Side-chain chemistry of a minibinder against a Peptoclostridium hemerythrin-like protein

A surface that mixes carboxylates with aromatic rings poses a chemical problem: a binder must cover the rings without leaving the charges beside them stripped of water and unpaired. The helical site considered here, on a hemerythrin-like domain-containing protein from Peptoclostridium, is such a surface. All structures and outcomes below are computed rather than measured.

Target sequence: MLIWKDSYSVGVEAIDKQHKVLFEIGNDIASAMKSDKDDKYDDIMYMLEELIDYTEYHFSFEEEMLEKNGLPLSDKHLEQHRFFIDKLTEKKSDEIDESQGETLNELFGFVTDWIVTHILSTDKEYQAPLNGKGVF

Starting 80-residue binder: SMSRIREYRRRIRRLERLEKRVPPTSIEGADLYVELVSTHRALFKEKLANGEEVDEEDKEEALAYLRRVGKEAREWRRRR

Folding the sequences together gives this model.
Amino acid sequence: MLIWKDSYSVGVEAIDKQHKVLFEIGNDIASAMKSDKDDKYDDIMYMLEELIDYTEYHFSFEEEMLEKNGLPLSDKHLEQHRFFIDKLTEKKSDEIDESQGETLNELFGFVTDWIVTHILSTDKEYQAPLNGKGVF
Amino acid sequence: SMSRIREYRRRIRRLERLEKRVPPTSIEGADLYVELVSTHRALFKEKLANGEEVDEEDKEEALAYLRRVGKEAREWRRRR
């Protein structure tokens, strides 16, 4: 369960709002994986598609905000964003079925670890530069 | 309740009209997008609380809007 903590804030309200939605999607995937419903797999695949599409938007927003404020967007940052999207898209295309629940759990562990790590390391780097430009 | 579901659907339609009129990666666009995502998710949770299923049509509608906005955000950056 991903629980939002004030320490996860990056000091930019629009980005914080988007991160909270990432937490909500991640938590709903975790809940679906614990479910005994017959359509559990379909629900999880829907939420993975939701996460991929939402995350692509979120990255585009971050990149645009940095660019509009004259702040550099490093190749490392772009590579980290691309890596996450490629990883999720690759796993969706591999077609995980009901008999591969352990593989699905491993993917979800990757997702939740990535979300928190990205916020605490990569997105935190934005706070001082953006706040210095008057973006809060 | 069914009246809350109808309210969420009306809100989604209103928000989609507003969202389409602003750049997708502007602050205003992002706030509308987050509200749209949250409202779709609230609609699904309300249907489940009523004992209803979220059918494939509901799922496809929600995904179609997410895909459109994500694509527009990427294309917006490329056009610049």

Each trial edits the parent, the best design so far, which stays the same unless a replacement is stated. Edited residues belong to the binder, and the residues they touch to the target. Edits come in pairs, so neither can be judged alone.

Trial 1. Glutamine goes in place of Lys59 and arginine in place of Ala73, both on helix 3. The lysine pairs with target Asp43 and lies against Tyr46; the alanine touches Tyr57. The change is predicted to weaken binding. Arg73 adds contacts with Ser60, Phe61 and Glu64, but neutral Gln59 gives up the Asp43 salt bridge, which may cost more.

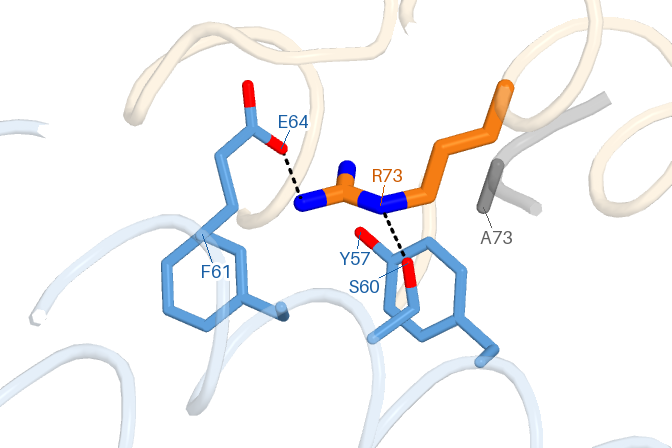
Arginine in place of Ala73 near target Tyr57, Ser60, Phe61 and Glu64, with the old side chain gray, the new one orange and target residues blue. In every panel, a dashed line is a polar contact in that particular model; the text follows the consensus of the predictions, so the two can differ.

Trial 2. Helix 2 receives leucine in place of Ala30, which rests on target Phe61, and tyrosine in place of Phe44, which rests on Tyr46. The variant is thought to be much less able to bind. No reliable complex emerges; crowding by the larger leucine is one possible cause.

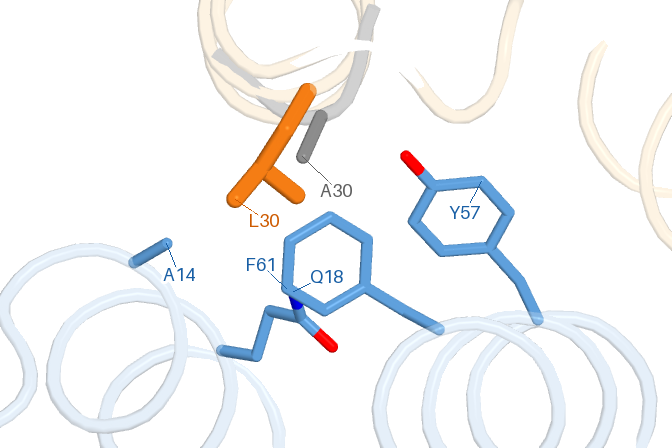
Leucine in place of Ala30, with target Tyr57 and Phe61.

Trial 3. Glutamate goes in place of both Ala30, against target Phe61, and Asp31, which pairs with Lys17. With these edits, predicted binding weakens sharply. The binder cannot be placed with confidence. Position 31 keeps its charge, so suspicion falls on forcing a larger, charged group against the ring.

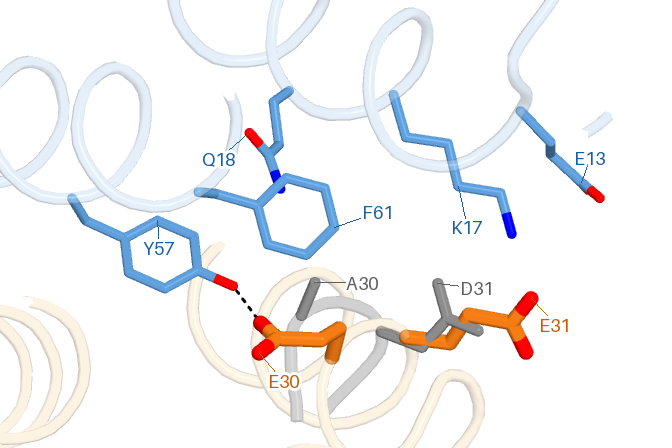
Glutamates in place of Ala30 and Asp31, with target Lys17 and Phe61.

Trial 4. Aspartate goes in place of Ala73, on target Tyr57, and asparagine in place of Arg74, which pairs with Glu56. The variant is computed to be affinity-lowering. Asp73 lies near target Glu64, while Asn74 finds no lasting partner. Repulsion and a lost salt bridge could both contribute.

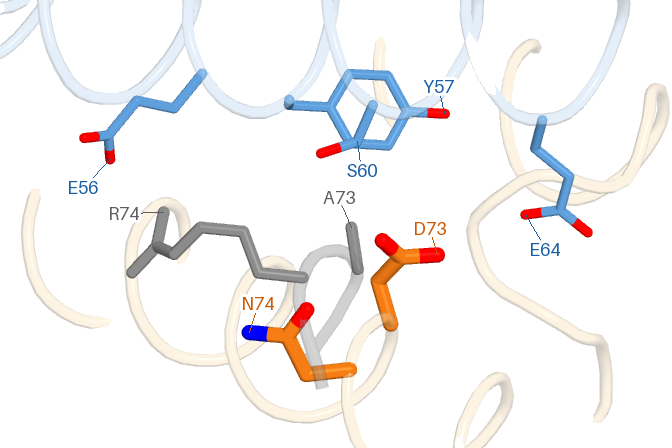
Aspartate in place of Ala73 and asparagine in place of Arg74, with target Glu56, Tyr57 and Glu64.

Trial 5. Valine goes in place of Ala30, on target Phe61, and asparagine in place of Arg77, which lies along Ser60 and Glu64 and pairs with Glu63 from helix 3. This is expected to weaken binding greatly. The complex becomes uncertain. Branched valine may not fit, and asparagine lacks arginine's reach and charge.

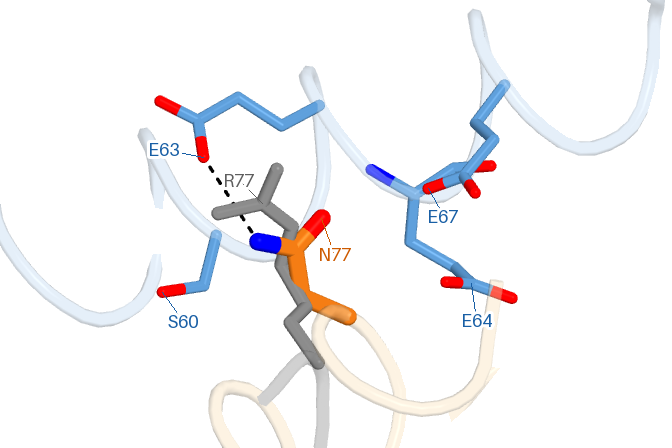
Asparagine in place of Arg77, with target Ser60, Glu63 and Glu64.

Trial 6. Alanine goes in place of Phe44 and serine in place of Ala73, which touch target Tyr46 and Tyr57 respectively. Under these edits, modelled binding is worse. Ala44 loses steady contact, and Ser73 only grazes Tyr57 and Ser60. Both rings are left less covered, the likely cost.

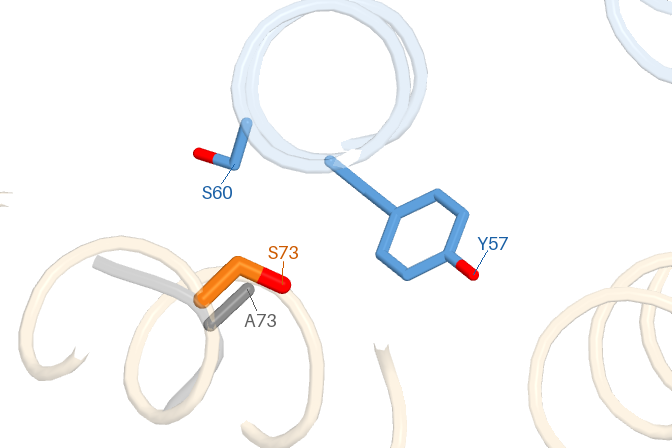
Serine in place of Ala73, with target Tyr57 and Ser60.

Trial 7. Tyrosine goes in place of Arg41 on helix 2, and isoleucine in place of Leu66 on helix 3. The arginine pairs with target Glu24, Asp28 and Glu50 and touches Ile25; the leucine lies against Glu50 and Asp53. The change severely weakens predicted binding. No dependable arrangement results, plausibly because the acidic cluster loses a central positive charge.

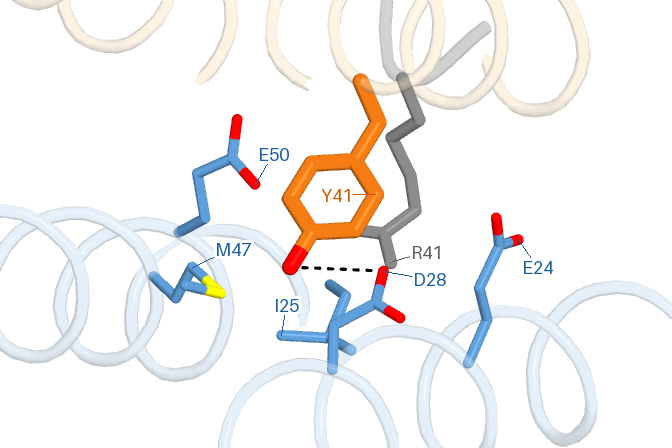
Tyrosine in place of Arg41, with target Glu24, Ile25, Asp28 and Glu50.

Trial 8. Asparagine goes in place of loop residue Ser26, and proline in place of Gly29 on helix 2. The old residues only brush target Phe61 and Tyr57 respectively. The variant is thought to be about as able to bind as the parent, which is retained. Neither new residue holds a contact, and the binder shifts: its Pro24 and Thr25 lose contacts while its His40 gains hydrogen bonds to target Tyr46 and Glu50. These changes may cancel.

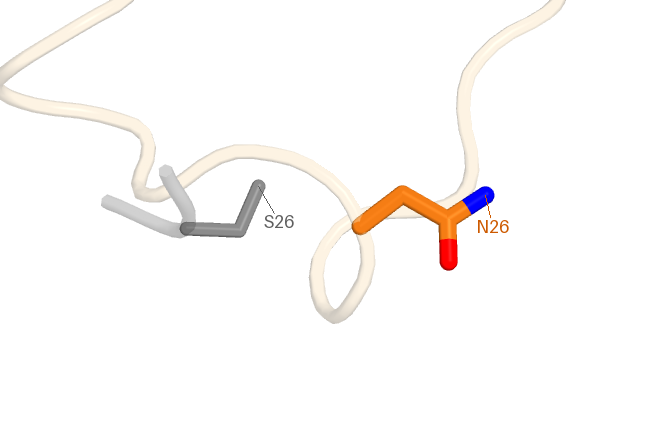
Asparagine in place of Ser26, with the old binder laid onto the new pose and no target residue near enough to draw.

Trial 9. Aspartate goes in place of Ser26, at the edge of target Phe61, and phenylalanine in place of Arg41, amid Glu24, Asp28 and Glu50. With this pair, computed binding falls steeply. The binder has no trustworthy placement. As in trial 7, a neutral ring seems a poor partner for clustered carboxylates, though the added acid may also matter.

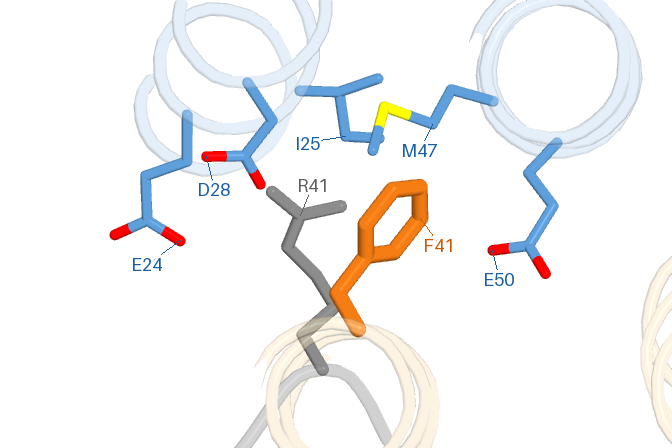
Phenylalanine in place of Arg41, with target Glu24, Asp28 and Glu50.

Trial 10. Arginine goes in place of Lys59, which meets target Asp43 and Tyr46, and leucine in place of Ala73, on Tyr57. The variant is predicted to be affinity-enhancing and becomes the parent. Arg59 keeps both partners and reaches Asp42, while Leu73 spreads across Tyr57, Ser60 and Phe61. Retained charge and wider nonpolar cover probably explain the gain, which comes despite binder Arg74 losing its salt bridge to target Glu56.

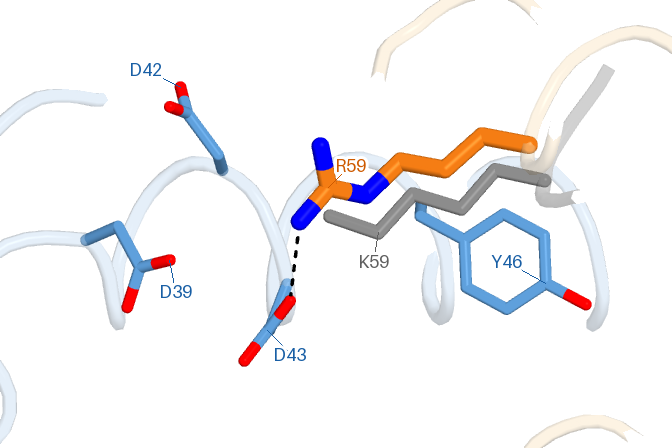
Arginine in place of Lys59, with target Asp42, Asp43 and Tyr46.

Trial 11. On helix 2, arginine goes in place of Ser38, which skims target Val21, and glutamine in place of Arg41, now paired with Asp28 and Glu50. This is expected to weaken binding drastically. No convincing complex forms. A polar but neutral residue apparently serves no better than a ring at position 41, and the nearby arginine does not rescue it.

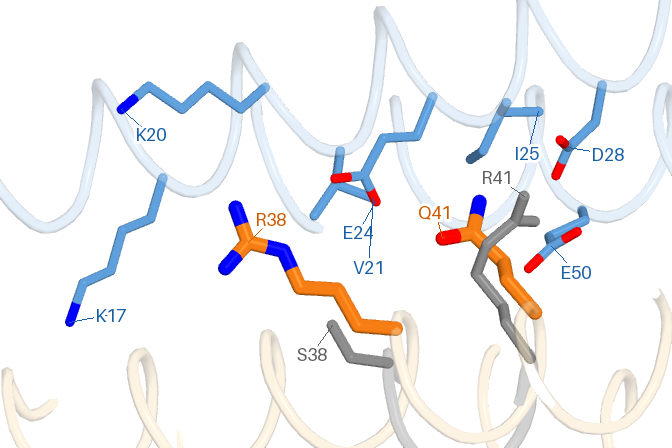
Glutamine in place of Arg41 and arginine in place of Ser38, with target Val21, Asp28 and Glu50.

Trial 12. Tyrosine goes in place of Lys45 on helix 2, the partner of target Asp28, and valine in place of Arg77, now paired with Glu63, Glu64 and Glu67. Under these edits, predicted binding is far worse. The binder's position is unresolved, perhaps because separate acidic patches lose countercharges at once.

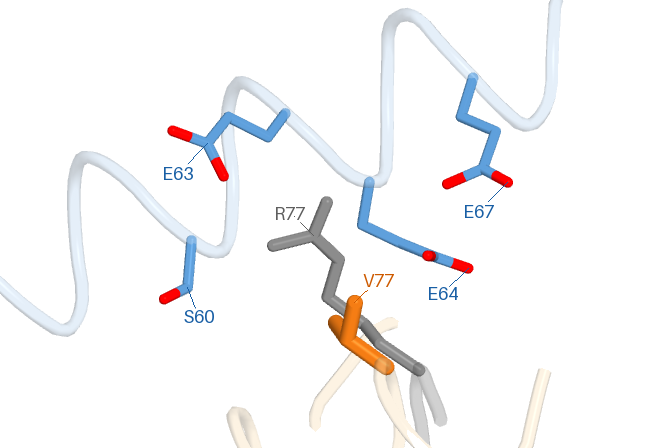
Valine in place of Arg77, with target Glu63, Glu64 and Glu67.

Trial 13. Helix 2 takes leucine in place of Val37, on target Tyr54, and isoleucine in place of Phe44, on Tyr46. The change markedly weakens modelled binding. Both new residues keep their partners, although binder Ala62 loses touch with target Tyr46. The contacts do not explain so large a drop.

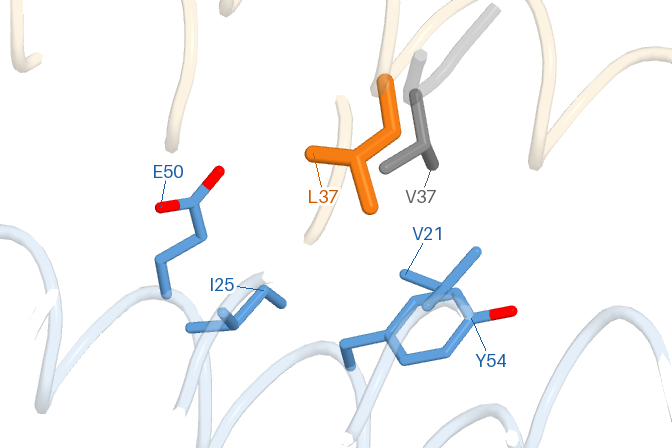
Leucine in place of Val37, with target Val21, Ile25 and Tyr54.

Trial 14. Proline goes in place of loop residue Glu53, and alanine in place of Gly70 on helix 3; neither old residue has a steady target contact. The variant is thought to be better able to bind and becomes the parent. Ala70 sets its methyl group against target Tyr57, while Pro53 stays clear of the interface. Alanine also favors helices more than glycine does, and proline may stiffen the loop, so either edit could help.

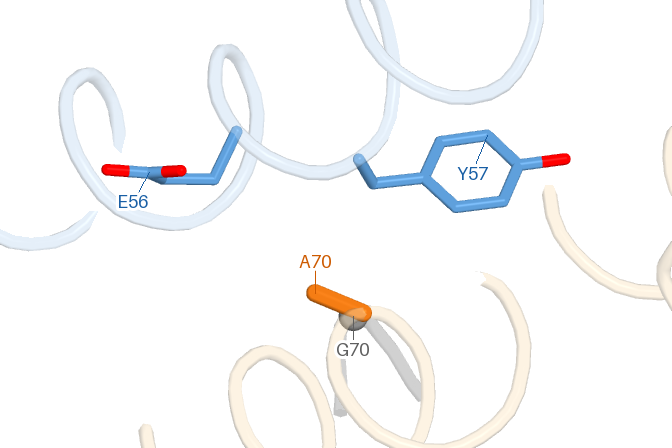
Alanine in place of Gly70, with target Glu56 and Tyr57.

Trial 15. Arginine goes in place of Lys20, which lacks a steady contact from helix 1, and alanine in place of Leu73, which spans target Tyr57, Ser60 and Phe61. With these edits, predicted binding weakens. Arg20 likewise has no partner, and Ala73 reaches only Tyr57, so the lost cover is the likelier cause.

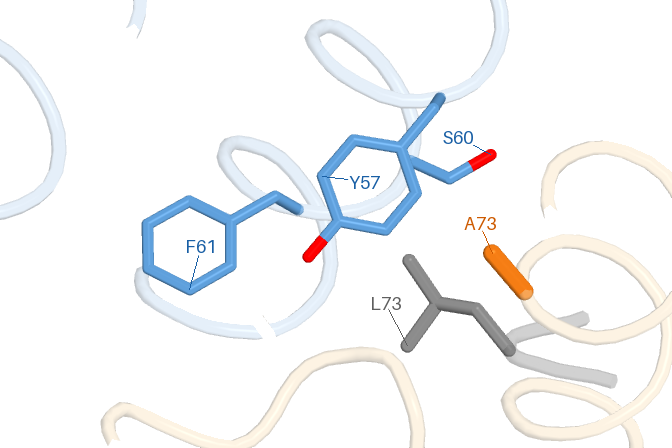
Alanine in place of Leu73, with target Tyr57, Ser60 and Phe61.

Trial 16. Glutamine goes in place of Arg59, which meets target Asp42, Asp43 and Tyr46, and phenylalanine in place of Arg74, now only glancing off Ser60. The variant is computed to be strongly affinity-lowering. Gln59 keeps Tyr46 alone, and Phe74 makes no lasting contact. The echo of trial 1 suggests that position 59 needs its charge.

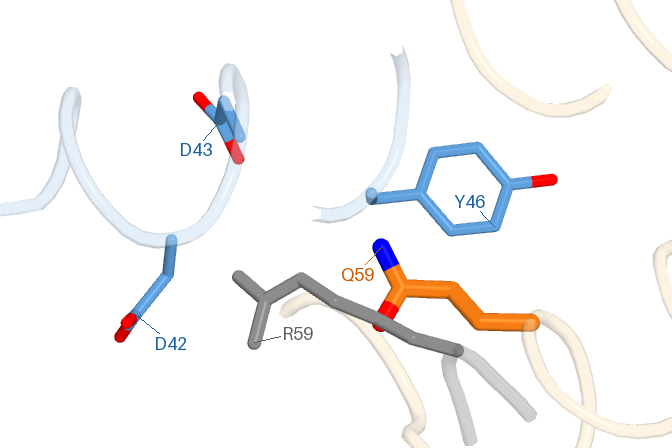
Glutamine in place of Arg59, with target Asp42, Asp43 and Tyr46.

Trial 17. Tryptophan goes in place of Tyr33, which lies on target Tyr54 and Tyr57 from helix 2, and tyrosine in place of Arg77, which bonds to Ser60, Glu63, Glu64 and Glu67. This is expected to weaken binding substantially. Trp33 keeps both rings, but Tyr77 merely leans on Glu64. The vanished salt bridges and hydrogen bonds are the probable cause, consistent with trials 5 and 12.

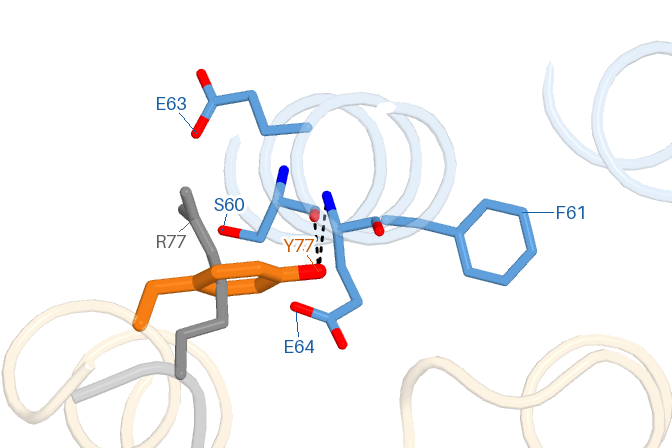
Tyrosine in place of Arg77, with target Ser60, Glu63 and Glu64 and the old binder laid onto the new pose.

Trial 18. On helix 2, phenylalanine goes in place of Ile27, which touches target Ala14 and Met65, and arginine in place of Val37, on Tyr54. Under these edits, modelled binding is worse. Phe27 adds Phe61, and Arg37 pairs with Glu24, Asp28 and Glu50, yet neither Arg37 nor binder Tyr33 now lies against target Tyr54. Uncovering that ring may outweigh the new salt bridges.

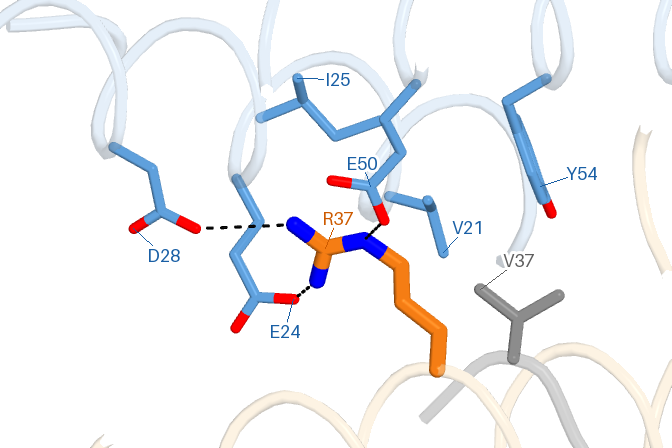
Arginine in place of Val37, with target Glu24, Asp28, Glu50 and Tyr54.

The best design is that of trial 14, carrying Pro53, Arg59, Ala70 and Leu73. Its interface is modelled with confidence, and it is predicted to bind far better than the starting binder.

Final sequence: SMSRIREYRRRIRRLERLEKRVPPTSIEGADLYVELVSTHRALFKEKLANGEPVDEEDREEALAYLRRVAKELREWRRRR

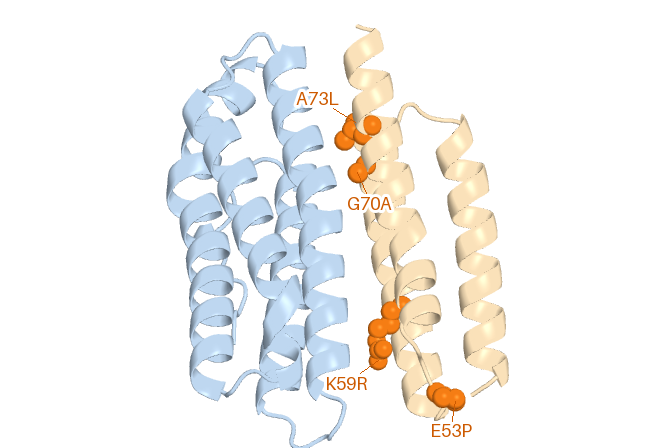
The final complex, with the target pale blue, the binder pale orange and side chains that differ from the start as orange spheres.

The predictions favor long, positively charged side chains at the target's acidic patches: binder Arg41, beside Lys45, for Asp28 and Glu50; Arg59 for Asp43; and Arg77 for Glu63, Glu64 and Glu67. Binder Arg67 and Arg80, never edited, pair with acids too.

For the target's rings, they favor closely fitted nonpolar or aromatic partners: Phe44 on Tyr46, Tyr33 and Val37 on Tyr54, Ala70 and Leu73 on Tyr57, and Leu73 with the small Ala30 on Phe61. Subject to the pairing of edits, they argue against neutral residues at binder positions 41, 59 and 77, anything larger than alanine at 30, polar or charged residues at 73, and salt bridges gained by uncovering a ring.